Scientist: The site's most distinctive residue is a phenylalanine on a loop, flanked by leucine and isoleucines. The target is a thioredoxin-dependent peroxiredoxin from Flavobacteriia, possibly one domain of it.

Its sequence is: MKIGDICPEFEGINQFNQSIRSKELIRKKYLVIFFYPKDFTPGCTVEVCGFRDNYEQLKALNCEVIGISADSVSRHHSFSQKYNLNYHLLSDSKKEIRKMFKVPTHLFGIIPGRVTYVIDLEGKICGINNSLSDAHSHIKFAINSVKN

The starting design, a 68-residue minibinder, is: SRVRRLQRRLRRLDEALRELRALYDIEARLARGMDEEPPGEENRYFADARRALRRLVRETRRALRRAQ

In silico complex, binder last:
Amino acid sequence: MKIGDICPEFEGINQFNQSIRSKELIRKKYLVIFFYPKDFTPGCTVEVCGFRDNYEQLKALNCEVIGISADSVSRHHSFSQKYNLNYHLLSDSKKEIRKMFKVPTHLFGIIPGRVTYVIDLEGKICGINNSLSDAHSHIKFAINSVKN
Amino acid sequence: SRVRRLQRRLRRLDEALRELRALYDIEARLARGMDEEPPGEENRYFADARRALRRLVRETRRALRRAQ
């Protein structure tokens, strides 16, 4: 995926067994869609907590936040309860959403990529941050991309 | 050639093992900054990844020996 591409339409089940459909959000809100490797790892915990701490700021900018990993619905629920997460975590157990976004993998496909996409009010990708090792960078990037 | 392709794959696998170690070191540093011990599944996650890469190395070396 590259800047200017149309955001793929996707659907996923969140940590509360609710269906979240991007079609209902695209062109109505900015979207911050962040893909991360695995619930409960230190880097992913830093990332989800950073988005939690900044979620009210993003909401005030008319932005919705969606986190996506291959973890199960029940594991997302446990993760969200432990860290008091206030946005959707979608279970992509078959990696279909990752495939739609063409999210890169690392290490011969063994480690899923950590990539944040920002979708503007025209439904286009306006920001991409790809950093596996720097989990902190994704939050600042997302805020800056929505403001500009 | 098949030999050159397999040799290139081995170099990339060696790079991947170094990258996994660097990533693990970053994750360990983040864990020390948290008030909680990391979950046991986090340790298993990186161990499984290393095991998978090492298996690919062994398979590739076997294929290279057969191609030579």

How do they meet?

Colleague: Every structure and outcome here is predicted, and none is measured. The binder's two helices meet the target's Leu107, Phe108, Ile110 and Ile111. Nearer the turn between them, the binder covers target Pro42 and forms salt bridges with target Arg75 and Lys82.

Scientist: Would you keep the A31M/P39L variant or drop it?

Colleague: Either way; predicted binding hardly shifts. Met31 rests on target Pro42 as alanine did, and Leu39 leans on target Phe40, which proline only grazed. But binder Met34 leaves Pro42 and Ala16 leaves target Leu107, so gains and losses may cancel. The starting sequence remains the working design.

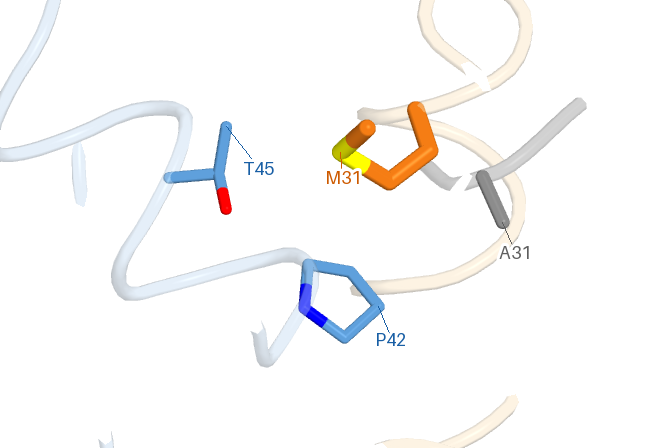
A31M near target Pro42 and Thr45, with the old side chain gray, the new one orange and target residues blue. These views use one predicted model apiece and draw its polar contacts as dashes; a bond that most other predictions lack is treated as absent in the text.

Scientist: Is A16V/E41D a poorer binder than the working design?

Colleague: Yes, far poorer by prediction, with no reliable placement on the target. Binder Ala16 nestles against target Leu107 and Phe108 from the first helix, while Glu41 pairs with target Arg75 from the second. Branched valine may crowd the former spot, and shorter aspartate may strain the latter.

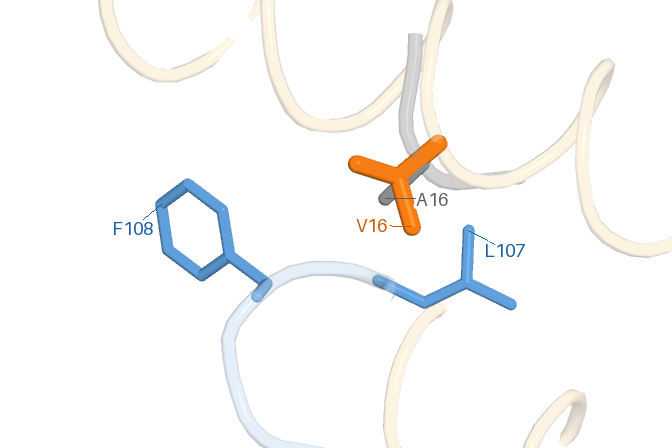
A16V beside target Leu107 and Phe108.

Scientist: Could R12I/E41Q give the binder a tighter hold?

Colleague: No, the predicted hold is much looser. Ile12 still lies against target Phe108, as arginine did, but neutral Gln41 gives up the Arg75 salt bridge and finds no lasting partner. The lost charge is a plausible cause, though it isn't tested alone.

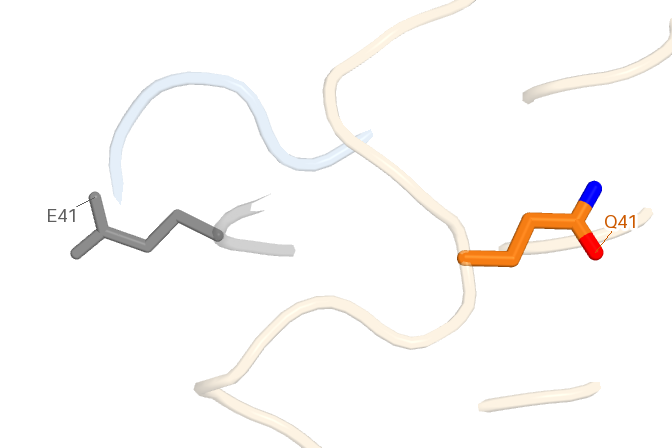
E41Q, with the old binder overlaid on the new pose and no target residue near enough to draw.

Scientist: Keep or drop R9G/L13Y?

Colleague: Drop it; predicted binding suffers. Both positions face target Phe108 from the first helix. Tyr13 keeps that contact, but glycine has no side chain to replace Arg9's and tends to loosen helices. Binder Leu56 also slips off Phe108, suggesting a disturbed fit around the ring.

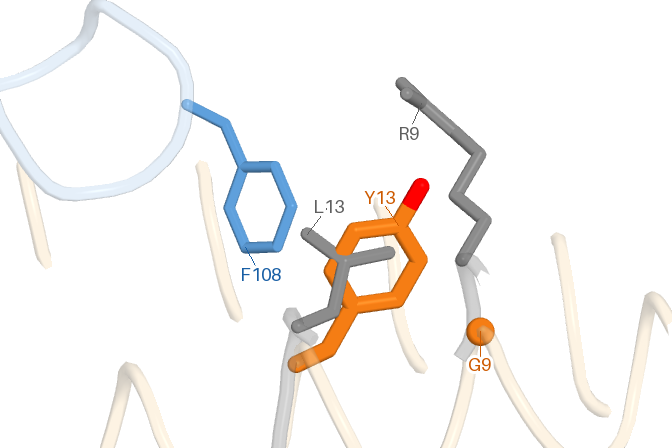
L13Y and R9G around target Phe108.

Scientist: Does A31F/L53F bind more poorly than the working design?

Colleague: Yes, far more poorly in the prediction, and its position is uncertain. Binder Ala31 sits against target Pro42, and Leu53 against target Leu107 and Ile110. A rigid aromatic ring may be too bulky for either place.

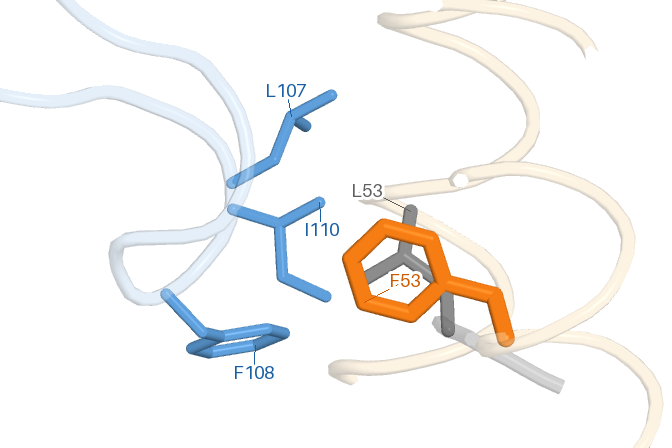
L53F with target Leu107, Phe108 and Ile110.

Scientist: Could L20P/A49D tighten the hold?

Colleague: No, a far looser hold is expected, with no dependable pose. Binder Leu20 meets target Leu107 from mid-helix, where proline would break backbone hydrogen bonding. Ala49 just brushes target Ile110 and Ile111, an oily setting for aspartate's charge. Either could be responsible.

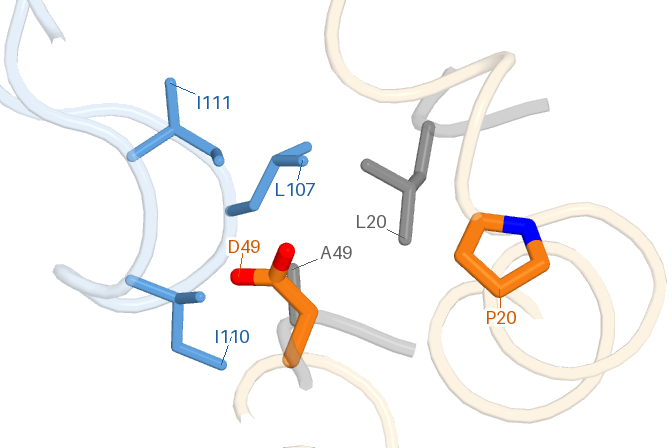
A49D and L20P, overlaid on the earlier design's pose, with target Leu107, Ile110 and Ile111.

Scientist: Would you keep R9F/L30K?

Colleague: Drop it; predicted binding suffers badly, and no convincing complex emerges. Binder Arg9 borders target Phe108, and Leu30 covers target Pro42. Lysine may bring an unwelcome charge to that nonpolar contact, although the new ring at 9 could also contribute.

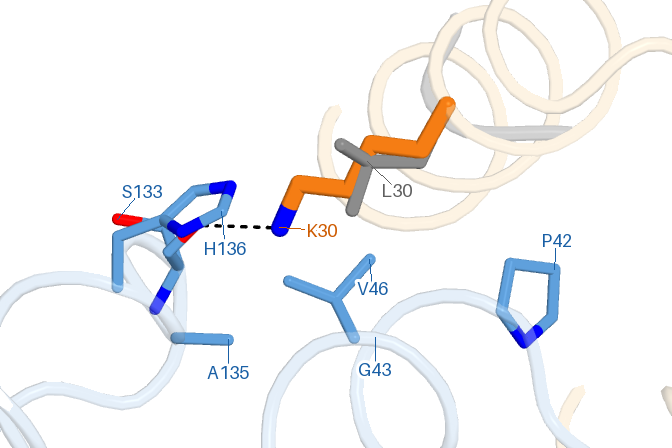
L30K near target Pro42, Gly43, Val46 and His136.

Scientist: Is L13V/A52V a poorer binder?

Colleague: Yes, it is predicted to be poorer. Val13 still touches target Phe108 and Val52 still touches target Ile110, yet binder Arg9 and Leu56 both lose Phe108. Valine branches close to the backbone, which may change how the helices close around the ring.

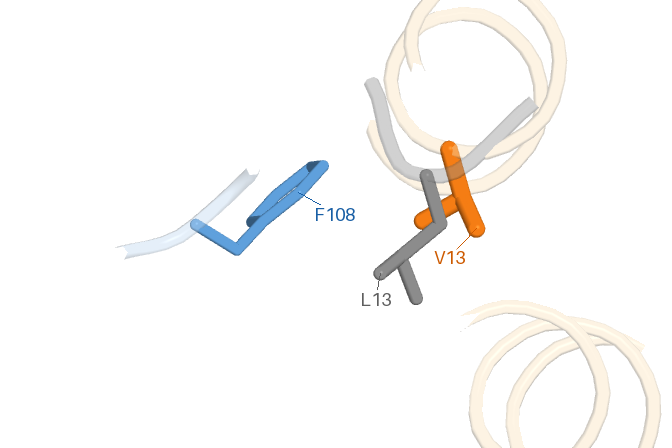
L13V next to target Phe108.

Scientist: Might A16V/E41R hold the target more tightly?

Colleague: No, much more loosely by prediction, without a trustworthy pose. Arginine at binder position 41 would face target Arg75, replacing attraction with repulsion. Valine again replaces the small alanine beside target Leu107 and Phe108. Both A16V variants fare very poorly, but each also alters Glu41, so the causes stay entangled.

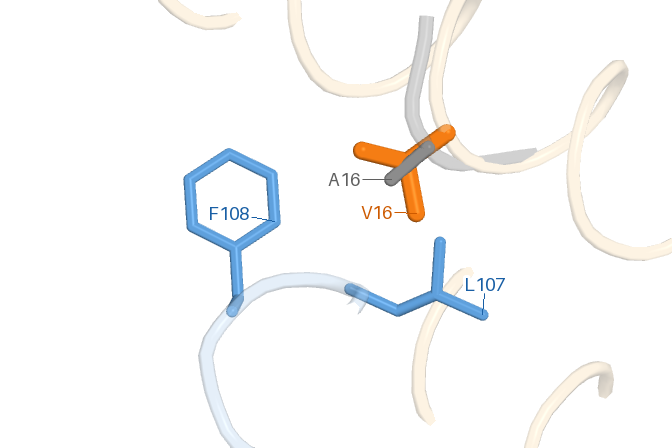
A16V against target Leu107 and Phe108.

Scientist: Keep or drop L13M on its own?

Colleague: Drop it; computed binding weakens. Methionine takes over leucine's contact with target Phe108, but binder Leu56 loses its own. As this is the only substitution, it suggests that leucine's shape matters here beyond being hydrophobic.

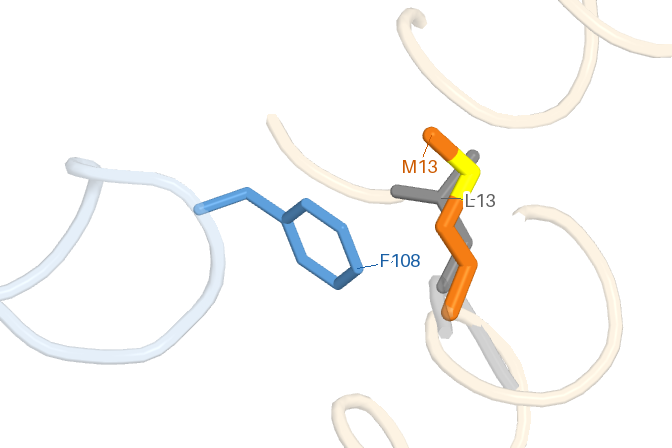
L13M beside target Phe108.

Scientist: Is E27Q/L53A poorer than the working design?

Colleague: Yes, far poorer in the model, which cannot place it reliably. Binder Glu27 hydrogen-bonds to the backbone of target Gly43, and neutral glutamine may do that less well. Alanine at 53 removes most of the side chain that meets target Leu107 and Ile110. Their effects can't be separated.

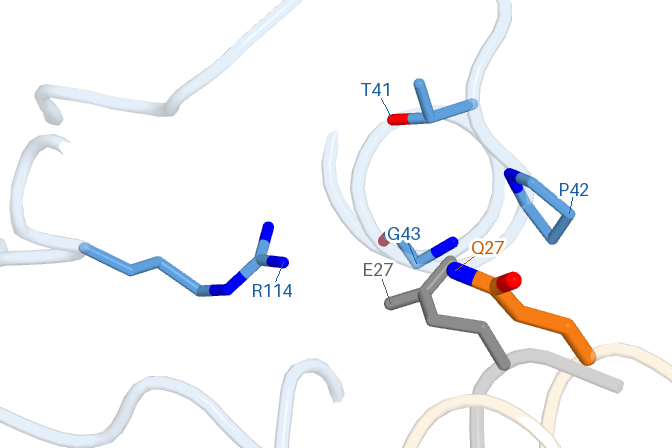
E27Q with target Thr41, Pro42, Gly43 and Arg114.

Scientist: Could E41D/L56G give a tighter hold?

Colleague: No, a looser one is predicted. Asp41 preserves the salt bridge with target Arg75, while Gly56 abandons leucine's contact with target Phe108, making glycine the likelier cause. Since aspartate can reach Arg75, suspicion in the earlier A16V/E41D variant shifts toward the valine.

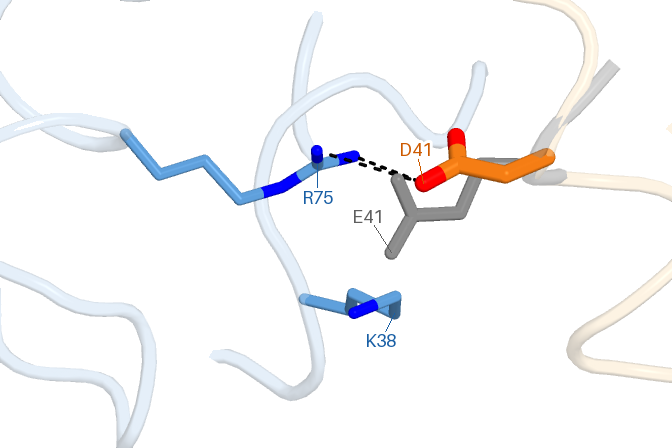
E41D near target Lys38 and Arg75.

Scientist: Would you keep L13W/Y45M or drop it?

Colleague: Drop it; predicted binding falls steeply. Trp13 touches target Phe108, but binder Arg9, Ala16 and Ala52 each lose a contact along that loop, perhaps displaced by its bulk. On the second helix, flexible Met45 doesn't reproduce tyrosine's contacts with target Lys38 and Ile111.

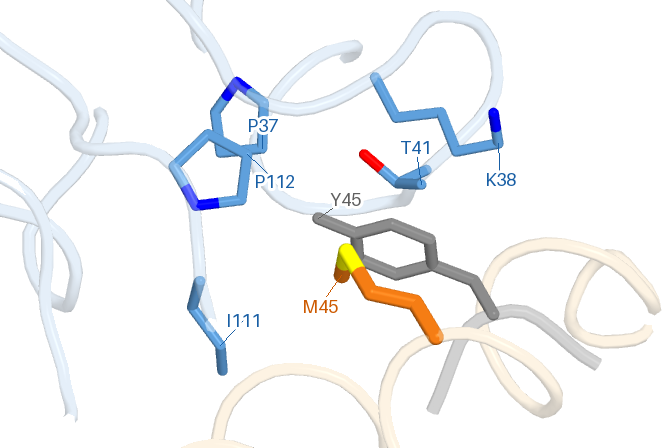
Y45M with target Lys38, Thr41 and Ile111.

Scientist: Is E41Q/A49F a poorer binder?

Colleague: Yes, far poorer by prediction. Gln41 reduces the salt bridge with target Arg75 to a hydrogen bond. Phe49 presses on target Ile110 and Ile111, which alanine only skimmed, but binder Tyr45 loses Ile111 and Leu56 loses target Phe108. The ring may be wedging the second helix away.

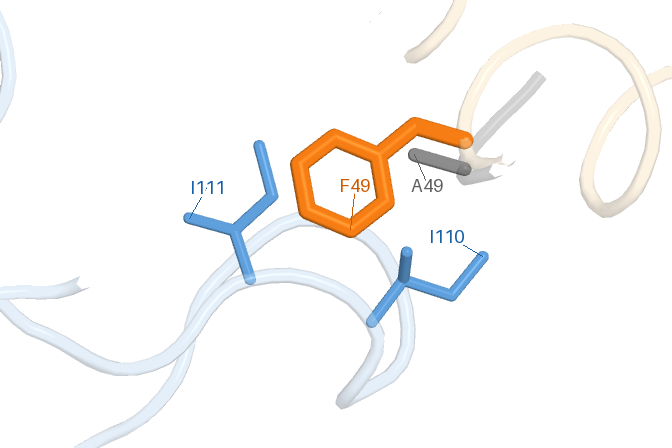
A49F beside target Ile110 and Ile111.

Scientist: Could Y45F tighten the hold?

Colleague: Yes, a tighter hold is predicted, and this becomes the working design. Phenylalanine keeps tyrosine's contacts with target Lys38 and Ile111. Binder Leu23 gains target Ser133, but that also happens in poorer variants, so the contacts explain little. Perhaps the ring suits this spot, while a hydroxyl is costly to bury.

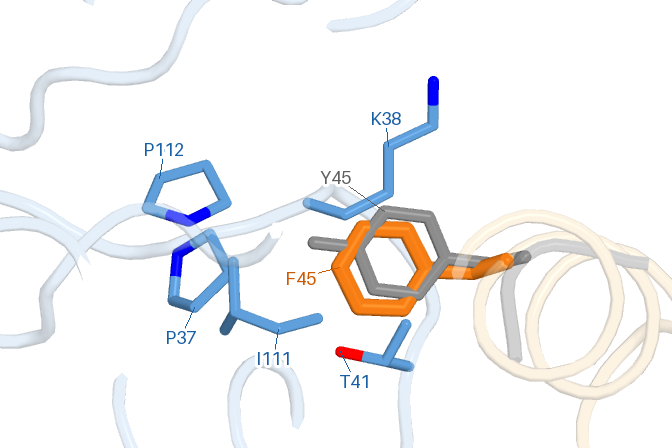
Y45F among target Pro37, Lys38, Thr41, Ile111 and Pro112.

Scientist: Keep or drop E19R/E42M?

Colleague: Keep it; predicted binding improves, and both substitutions join Y45F in the working design. Arg19 lies along target Leu107 as glutamate did. Met42 loses target Thr41 but stays on Pro42, whose ring may prefer an uncharged neighbour. Binder Leu20 also gains target Ile111, and Glu41 gains target Phe40. Neither substitution can take the credit alone.

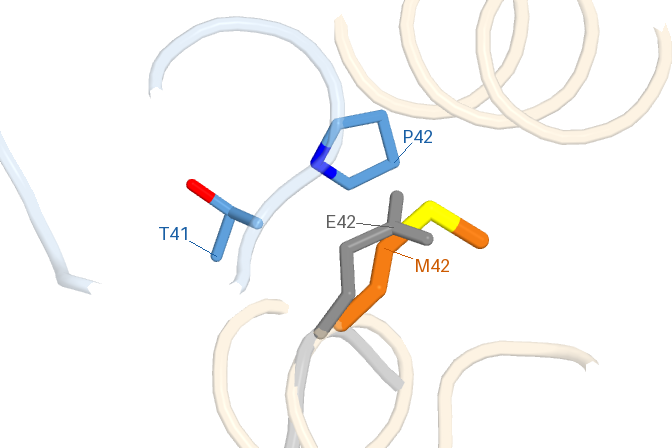
E42M near target Thr41 and Pro42.

Scientist: Is P38V/P39V poorer than that working design?

Colleague: No, it is predicted to bind better, so both carry forward. Neither proline, early in the second helix, held a lasting contact. Val38 now meets target Phe40, Thr41 and Pro42, while Val39 stays clear. Binder Asp35 and Glu37 gain salt bridges to target Lys82, perhaps because the backbone can rearrange. That apparently outweighs binder Arg44 approaching the like-charged target Arg75.

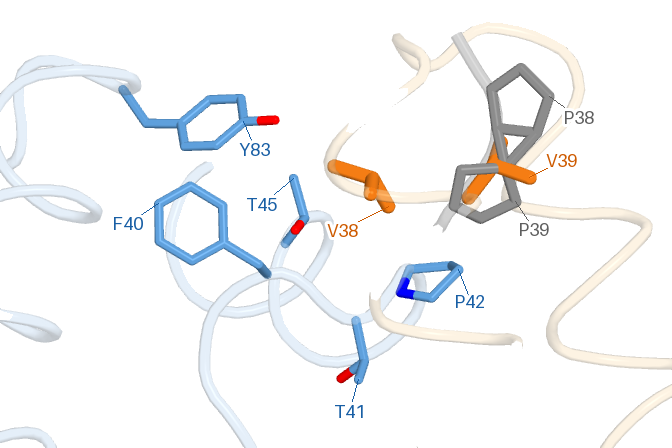
P38V and P39V, with the old binder overlaid on the new pose, near target Phe40, Thr41 and Pro42.

Scientist: Could A52T/L56V give a tighter hold?

Colleague: No, the modelled hold loosens. Thr52 keeps alanine's contact with target Ile110, but shorter Val56 no longer reaches target Phe108. Binder Leu53, which by now touches Phe108, loses it too, and Glu37 loses its bridge to target Lys82. As with glycine, shortening position 56 seems costly, though threonine may contribute.

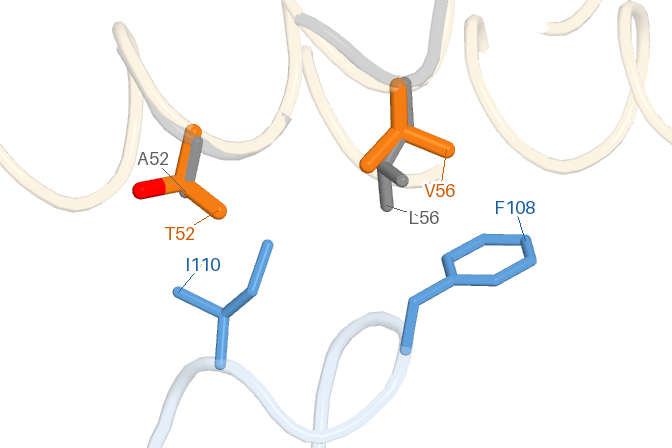
A52T and L56V with target Phe108 and Ile110.

Scientist: Would you keep E37Y/V38N?

Colleague: Either way; predicted binding is about the same, so the working design stands. Tyr37 stays on target Phe40 but forfeits glutamate's salt bridges to target Arg75 and Lys82. Asn38 trades valine's nonpolar contacts for hydrogen bonds to target Thr45, Tyr83 and the Phe40 backbone. Binder Arg44 also moves away from Arg75. These changes may offset one another.

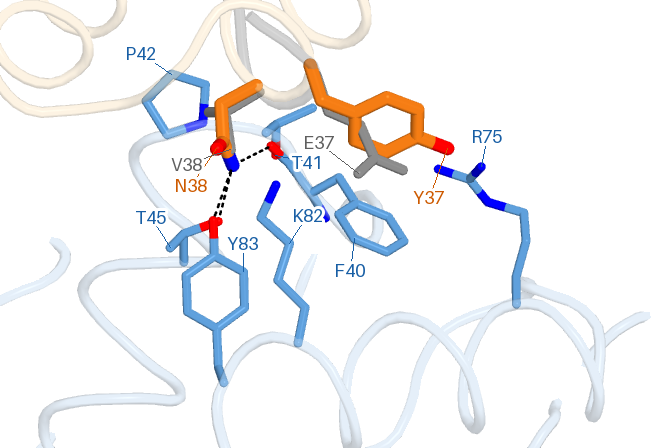
V38N and E37Y with target Phe40, Thr45, Arg75, Lys82 and Tyr83.

Scientist: Which design is best overall?

Colleague: The one carrying E19R/P38V/P39V/E42M/Y45F. It is predicted to bind far better than the start, with a confidently modelled interface.

Its sequence is: SRVRRLQRRLRRLDEALRRLRALYDIEARLARGMDEEVVGEMNRFFADARRALRRLVRETRRALRRAQ

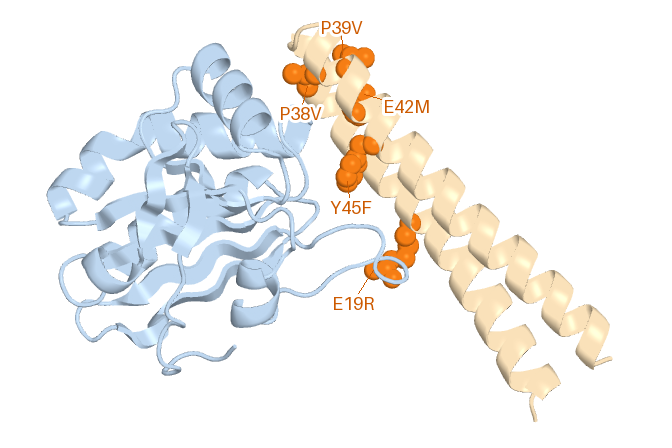
The whole final complex, with the target pale blue, the binder pale orange and side chains that differ from the start as orange spheres.

Scientist: What does this target want from a binder?

Colleague: The predictions favor a close nonpolar fit around the target's loop from Leu107 to Ile111. That means binder leucines at 13, 20, 53 and 56, small alanines at 16, 49 and 52, and phenylalanine at 45. The long side chains of Arg9, Arg12 and Arg19 line the edge.

Around target Pro42, they favor binder Leu30, Ala31, Met34, Val38 and Met42, although a hydrogen-bonding asparagine at 38 does about as well when paired with Tyr37. Acidic side chains supply the polar contacts: binder Glu27 for the target's Gly43 backbone and Arg114, Glu41 for Arg75, and Asp35 and Glu37 for Lys82.

They disfavor reshaping Leu13, shortening Leu56, removing the negative charge at 41, crowding the hydrophobic loop, putting charges against nonpolar patches and placing proline mid-helix. Only L13M and Y45F are tested alone, so the other preferences are inferences from paired substitutions and modelled contacts.